# Changing a nanobody against a Carnobacterium lipoprotein

The target is a putative lipoprotein from Carnobacterium: MKKRIVYSVLVSLAFVLTSCGTPEKKKTAETKTAEANESSQIRIDTPYLPKPGSIKVAGENVAIGDIDFSIKKVSKLDGVNGTKLAFIQYKVTNNTQQKNRPSEFWYRYVRVTQDSNIPLTVGALPFEEKENKNGKLVKKANRFLEKEQTTDGAVLYVLENDSDVKITYLDTDYQEISSQNYSLD

The starting nanobody, numbered sequentially along its chain: EVQLVESGGGLVQPGGSLRLSCAASGRTFGLPVMGWYRQAPGKGRELVAGINTGVSTTGYADSVKGRFTISRDNAKNTLYLQMNSLRPEDTAVYYCAFTAPGVGFSDPEDYWYWGQGTLVTVSS

The predicted pose of the binder on its target:
């Protein structure tokens, strides 16, 4: 689709310069009604909340409650505005009883830093990468994964330098469980 | 849970101005991608403006470029849309949306959280 949005890249500017209906598949189930949790005709999009102590890490495998990630590759890519990105590819399985967006749980419970220990900013691929392999991985990670389904996905962070990337996993109280370092070559 | 509440809509004469606000509550996880969408009666939802604070980019639909300005106050966790030189065709329900996609802000399917909307009516 031809896009009507003009991207404006103004790094040094003081100002920052893209129904009803179904926002709904919009983003949740097609019938988005509050508070009824017993009728099959009432759709309630209750967020999945992992229980305390249910975030587990073993090697490259991380379980966020019943959502299982397996890190496949950590690499470096070019991003927008001349940025460099850590590109973290994973396989993810949704073993919960509802659809979930994989990257929502990743960004909530995973911190990515370099030598400064300041959390890295979530990055973006150039717009022309939208339909290629890397763009599709990011889109799959951002969109709903149905219960019992598995997909490949990716997340990305703006690198501040050439140091290793440190991936830190948090429990539901956002305290560190463990961390692992990754070289970007 | 993240909840988004829009405000600032209302009735305004052509040529007038409004400022819409979108207050986010709950943990946003530093989500850098935000957008304003609008839906006129009988039409689909269209992007009005988007911002990615993580890489300092903005974008506007051609129909609003030069008249509308998107901005964010990170301390207040609030997204704004300043709408100047309003026209009758700007009449719509305006929605804010937040996400963390890595490829841009133009696709509504990539937005994770949506507000309930605020009505803007531009009429004599």
């Amino acid at each position: 689709m031809k896009k009507r949005i003009v991207y404006s890249v103004l790094v040094s500017l003081a100002f920052v310069l893209t129904s009803c209906g179904t926002p709904e598949k919009k983003k949740t189930a097609e019938t988005k009604t509050a508070e009824a949790n017993e009728s099959s005709q009432i759709r309630i999009d209750t967020p999945y909340l992992p229980k305390p102590g249910s975030i587990k890490v073993a090697g490259e495998n991380v379980a966020i409650g019943d959502i299982d990630f397996s890190i496949k590759k950590v690499s470096k890519l070019d991003g927008v505005n001349g940025t460099k990105l850590a590109f973290i590819q994973y396989k993810v399985t949704n073993n919960t009883q509802q659809k979930n967006r994989p990257s929502e749980f990743w960004y909530r419970y995973v911190r990515v830093t370099q030598d400064s220990n300041i959390p890295l900013t979530v990055g973006a691929l150039p717009f022309e990468e939208k339909e290629n392999k890397n763009g599709k991985l990011v889109k799959k990670a951002n969109r709903f994964l149905e219960k019992e389904q598995t997909t490949d996905g990716a997340v990305l962070y703006v690198l501040e330098n050439d140091s290793d990337v440190k991936i830190t996993y948090l429990d539901t109280d956002y305290q560190e469980i463990s961390s692992q370092n990754y070289s970007l070559d | 849970e993240v909840q988004l509440v829009e405000s600032g809509g209302g009735l305004v004469q052509p040529g007038g101005s409004l400022r819409l606000s979108c207050a986010a509550s709950g943990r946003t996880f530093g989500l850098p991608v935000m957008g304003w969408y609008r839906q006129a009666p009988g039409k689909g939802r269209e992007l009005v403006a988007g911002i990615n604070t993580g890489v300092s980019t903005t974008g506007y639909a051609d129909s609003v470029k030069g008249r509308f300005t998107i901005s964010r106050d990170n301390a207040k966790n609030t997204l704004y849309l300043q709408m100047n030189s309003l026209r009758p065709e700007d009449t719509a329900v305006y929605y804010c949306a937040f996400t963390a996609p890595g490829v841009g802000f133009s696709d509504p399917e990539d937005y994770w959280y949506w507000g309930q909307g605020t009505l803007v009516t531009v009429s004599s």

Every structure and every effect on binding described here is computed, not measured.

1. What does P108A do in the binder's CDR3? It is predicted to diminish binding, so the starting design remains the incumbent. Neither proline nor alanine holds a steady target contact, but the pose shifts and binder Val103 leaves target Val138. Proline's rigidity may help shape this version of the loop.

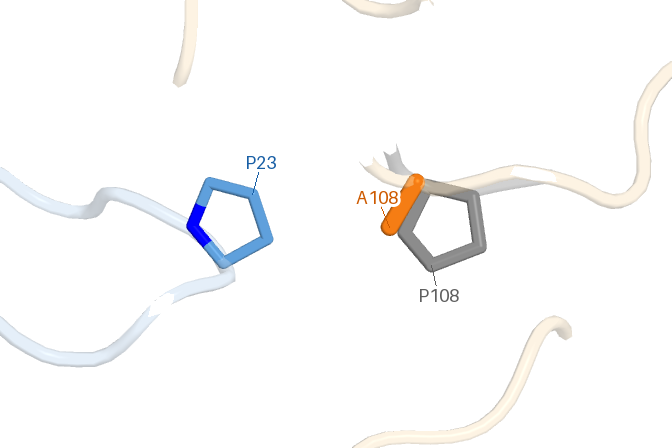
P108A near target Pro23, with the old side chain gray, the new one orange and target residues blue. In every panel, a dashed line is a polar contact in that particular model; the text follows the consensus of the predictions, so the two can differ.

2. How does Y113N, also in CDR3, fare? The change is predicted to diminish binding sharply and is dropped. Tyr113 hydrogen-bonds to target Glu104, and the shorter asparagine may not reach that far. The candidate has no reliable modelled pose to confirm this.

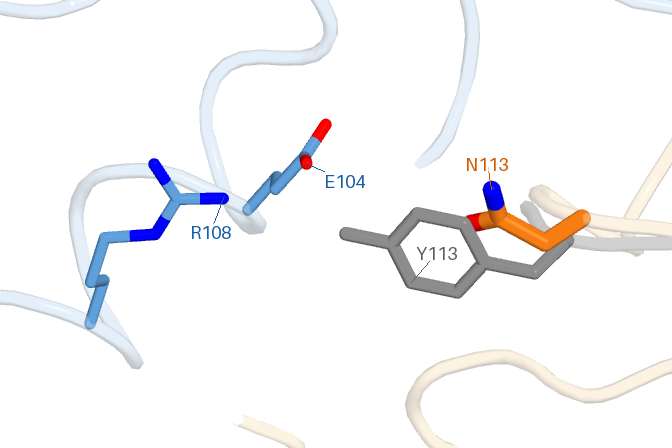
Y113N laid onto the earlier pose, with target Glu104 and Arg108.

3. What follows from E109W in CDR3? A large loss of binding is predicted, and glutamate stays. Glu109 rests against target Arg143 and forms a salt bridge with it. Tryptophan removes the charge and adds bulk, but its placement is too uncertain to show which matters.

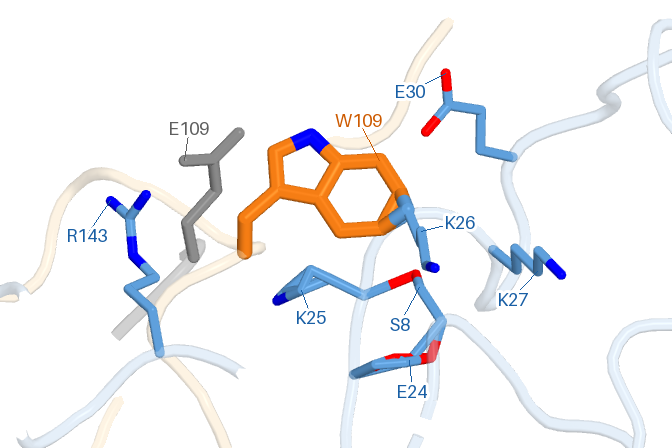
E109W with target Arg143 and the stretch from Glu24 to Lys27.

4. What about N52E in CDR2? This is predicted to diminish binding greatly, leaving the incumbent in place. Asn52 only grazes target Ala124. A longer, charged side chain may fit poorly there, though the candidate yields no dependable structure.

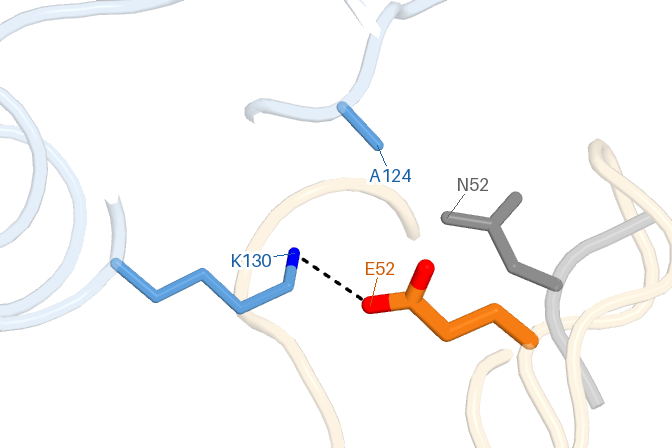
N52E with target Ala124 and Lys130.

5. How does G50H in CDR2 compare? Predicted binding falls steeply, so glycine is retained. Neither residue touches the target consistently. The pose moves and binder Pro101 meets target Val122, which does not explain the loss. Histidine may crowd the nanobody's own loops.

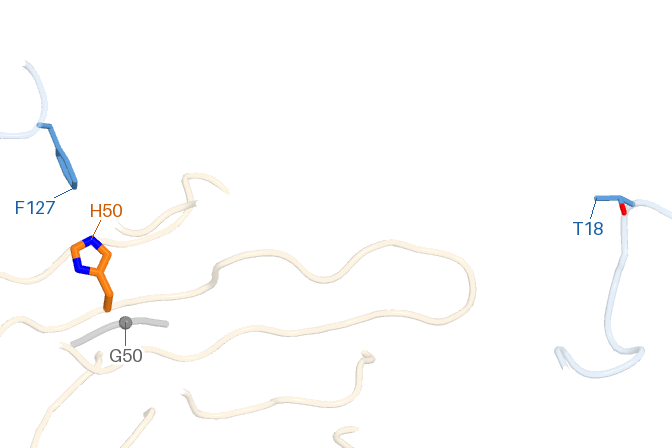
G50H with target Thr18 and Phe127.

6. What happens when G30Y in CDR1 joins P101G, P108A and W112Y in CDR3? Together they are predicted to boost binding, and this candidate becomes the incumbent. Tyr30 lies against target Tyr107 and Arg108, where glycine had no lasting contact. Gly101 makes a backbone hydrogen bond to target Asn142, which proline only brushed, while Ala108 stays clear of the target. Tyr112 keeps tryptophan's contacts with target Arg101, Glu104 and Asn142, gives up Ser103 and Tyr107, and hydrogen-bonds to Asn142 and the Glu104 backbone. No single change can be credited.

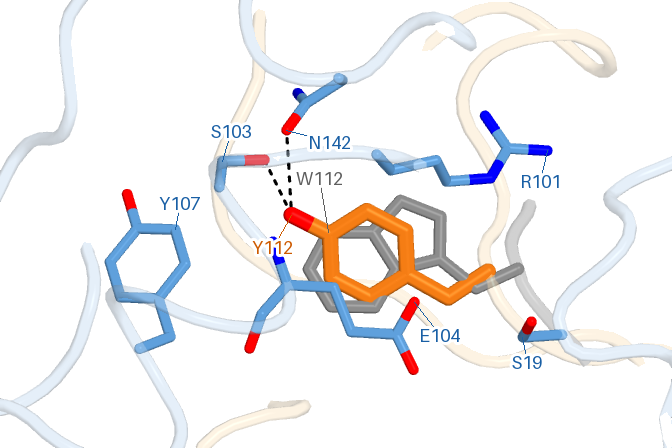
W112Y with target Arg101, Ser103, Glu104, Tyr107 and Asn142.

7. What is the effect of Y112M? It is predicted to diminish binding, and tyrosine stays. Methionine touches target Arg101, Ser103 and Glu104 but loses the hydrogen bonds to Asn142 and the Glu104 backbone. CDR2 also loses contacts as the pose shifts. The site appears to want polar bonding as well as bulk.

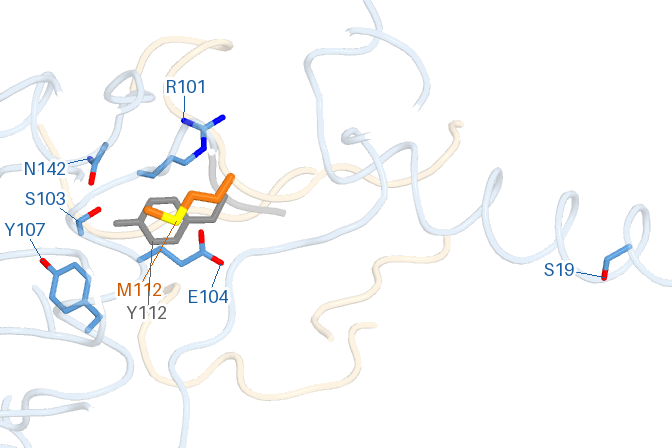
Y112M with target Arg101, Ser103, Glu104 and Asn142.

8. How does G104F in CDR3 turn out? Predicted binding is essentially unchanged, so the incumbent stands. Glycine's backbone hydrogen bond with target Leu125 gives way to ring contacts with target Phe127 and Lys130, while binder Val55, Thr57 and Val103 each lose contact surface. The gains and losses seem to cancel.

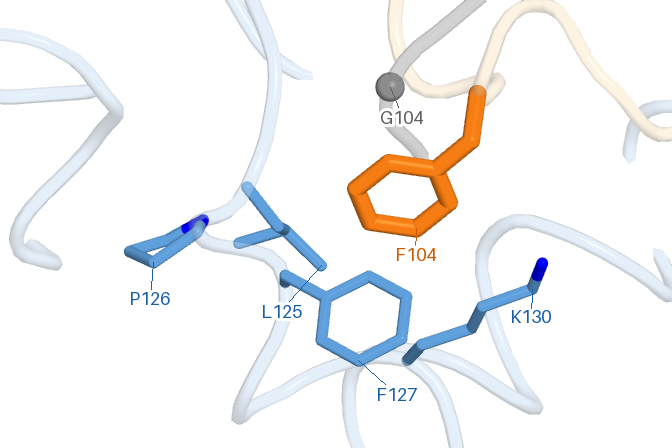
G104F with target Leu125, Phe127 and Lys130, the earlier binder laid onto the new pose.

9. What comes of combining F29H in CDR1 with G101N, E109Q and Y112R? The set is predicted to diminish binding severely and is discarded. His29 loses phenylalanine's light touch on target Tyr107 and Arg108. Asn101 meets target Asn142 without glycine's backbone bond, and Gln109 reduces the salt bridge with target Arg143 to a hydrogen bond. Arg112 pairs with target Glu104 but brings positive charge close to target Arg101. Any of these could contribute.

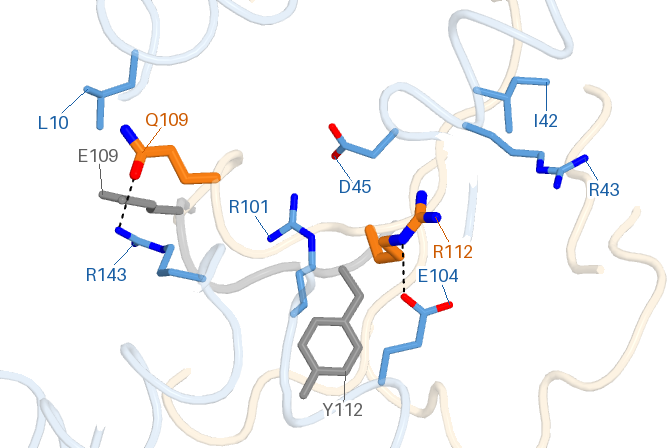
Y112R and E109Q with target Arg101, Glu104 and Arg143.

10. Where does E109L lead? It is predicted to boost binding, giving a new incumbent. Leucine gives up the salt bridge yet still lies against target Arg143, keeps the backbone bond to target Arg101 and adds contact with target Gln41. In the shifted pose, binder Trp114 and Gly115 reach target Ile42 and Arg43. A compact nonpolar side chain may suit the hydrocarbon stem of Arg143, whose charge is still met by binder Asp110.

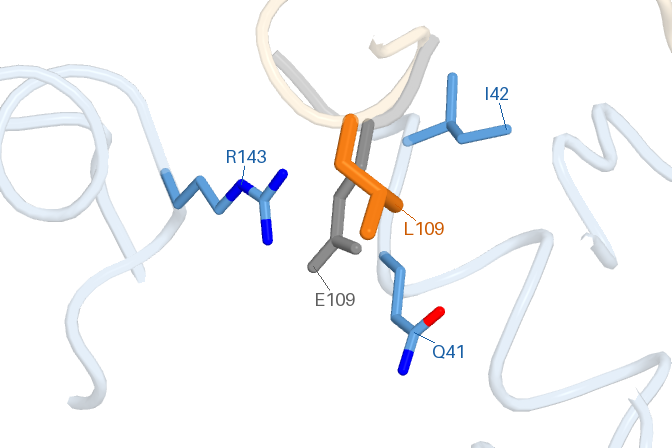
E109L with target Gln41, Ile42 and Arg143, the earlier binder laid onto the new pose.

11. How do V55T in CDR2 and G104N, D110N and Y112M in CDR3 fare together? They are predicted to diminish binding heavily, and none is kept. In the incumbent, Val55 touches target Val80, Gly104 skims target Leu125, Asp110 pairs with target Arg143, and Tyr112 hydrogen-bonds to target Glu104 and Asn142. Losing the charge and the hydroxyl is a plausible cause, but the candidate has no trustworthy pose.

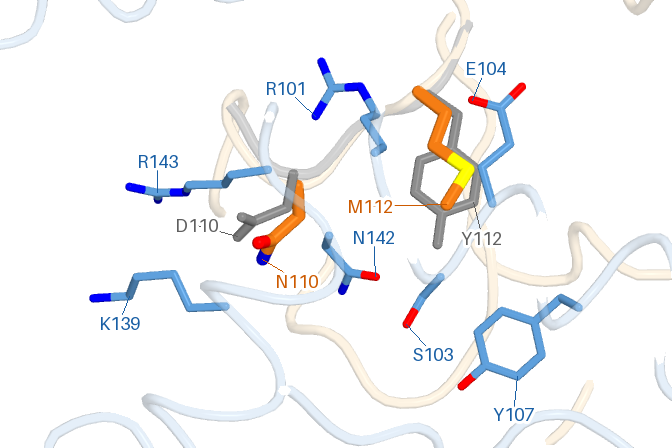
Y112M and D110N laid onto the earlier pose, with target Glu104, Asn142 and Arg143.

12. What does L109W do? Binding is predicted to drop markedly, so leucine remains. Tryptophan retains the contacts with target Arg143 and Arg101 and trades target Gln41 for Glu38. Meanwhile binder Tyr113 no longer rests on target Glu104, and Gly115 loses its bond to target Arg43. Since tryptophan also fares poorly in place of glutamate, it is probably too bulky here.

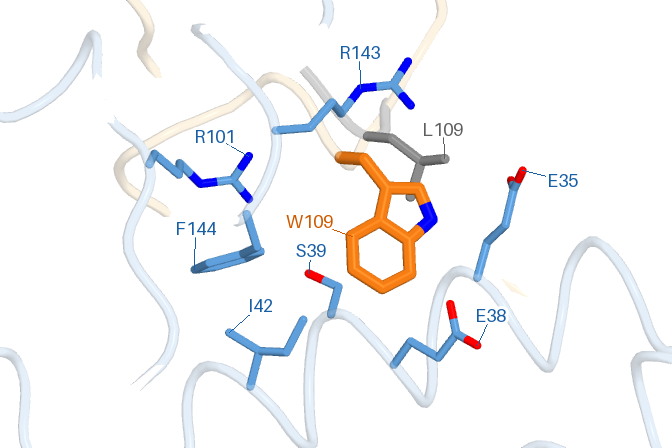
L109W with target Glu38, Ile42, Arg101 and Arg143.

13. What about R27L in CDR1? The change is predicted to boost binding and enters the incumbent. Both side chains lie against target Tyr174, but arginine also sits near the like-charged target Arg111. Leucine presumably relieves that repulsion while preserving the contact. Binder Val103 also moves from target Leu125, Phe127 and Lys130 to Gly135 and Val138.

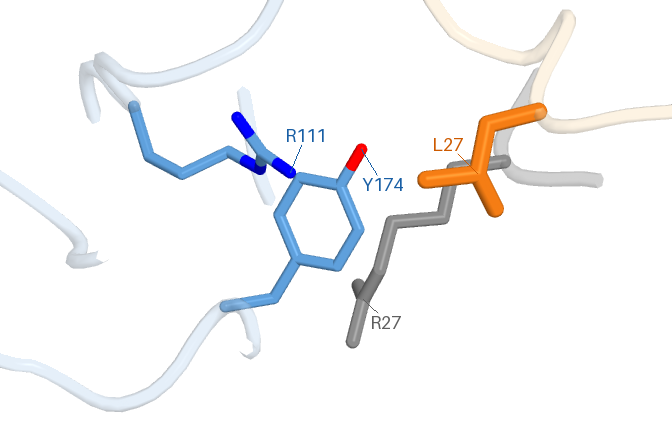
R27L with target Arg111 and Tyr174.

14. What follows from L27R and P32Y in CDR1 with D110E and Y112I in CDR3? This candidate is predicted to diminish binding substantially and is set aside. It restores the positive charge at 27, enlarges the residue touching target Val122, lengthens the acid paired with target Arg143, and removes the tyrosine bonded to target Ser103 and Glu104. No credible pose emerges, and the effects cannot be separated.

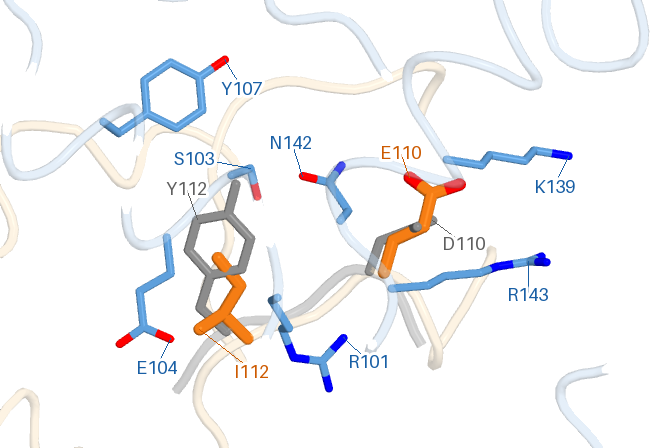
Y112I and D110E with target Ser103, Glu104, Asn142 and Arg143.

15. How does L27F compare? It is predicted to diminish binding, so leucine stays. Phenylalanine keeps target Tyr174 and adds target Arg111. The pose shifts, taking binder Val103 from target Lys139 toward Leu125 and Lys130, and binder Asp107 gains a salt bridge to target Lys130. These contacts do not readily explain the loss, though the ring may fit less comfortably than leucine.

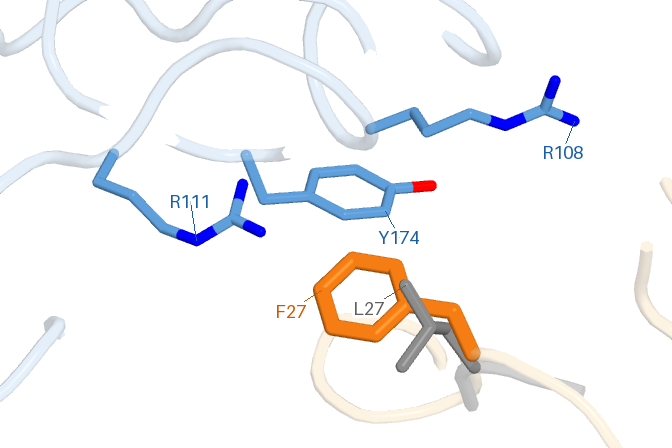
L27F with target Arg108, Arg111 and Tyr174.

16. What is the effect of A108P? It is predicted to leave binding about the same, and alanine is retained. Either residue only brushes target Ile42, although binder Tyr112 loses its bond to the backbone of target Glu104. Proline's advantage in the starting design evidently depends on its surroundings.

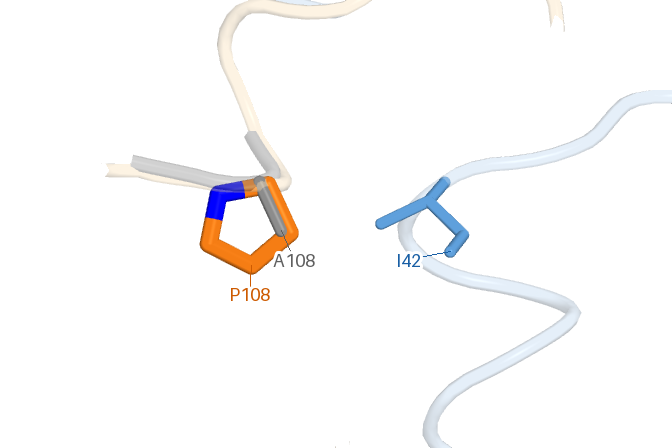
A108P with target Ile42.

The best design is candidate 13, carrying R27L, G30Y, P101G, P108A, E109L and W112Y. It has a confidently modelled interface and is predicted to bind far better than the start: EVQLVESGGGLVQPGGSLRLSCAASGLTFYLPVMGWYRQAPGKGRELVAGINTGVSTTGYADSVKGRFTISRDNAKNTLYLQMNSLRPEDTAVYYCAFTAGGVGFSDALDYYYWGQGTLVTVSS

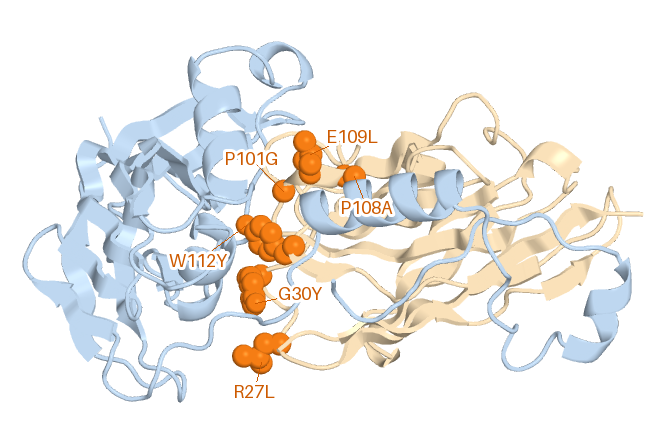
The whole complex, target pale blue and binder pale orange, with side chains that differ from the start as orange spheres.

The predictions favor a binder whose CDR3 carries most of the interface. They prefer tyrosine at 112, bonding around target Ser103 and Glu104, and at 113, reaching target Glu104 and Arg108. Beside target Arg143 they favor leucine at 109, with Asp107 and Asp110 supplying negative charge, though neither aspartate is tested alone. Binder Gly101 and Gly102 offer backbone bonds to target Asn142 and Leu125, and Val103 sits against target Gly135, Val138 and Lys139.

In CDR1, the predictions favor a moderate aliphatic side chain at 27 against target Tyr174. Tyr30 covers target Tyr107 and Arg108, but its own contribution, like that of Gly101, is not isolated. They disfavor arginine or phenylalanine at 27, histidine at 50, glutamate at 52, tryptophan at 109, methionine at 112 and asparagine at 113.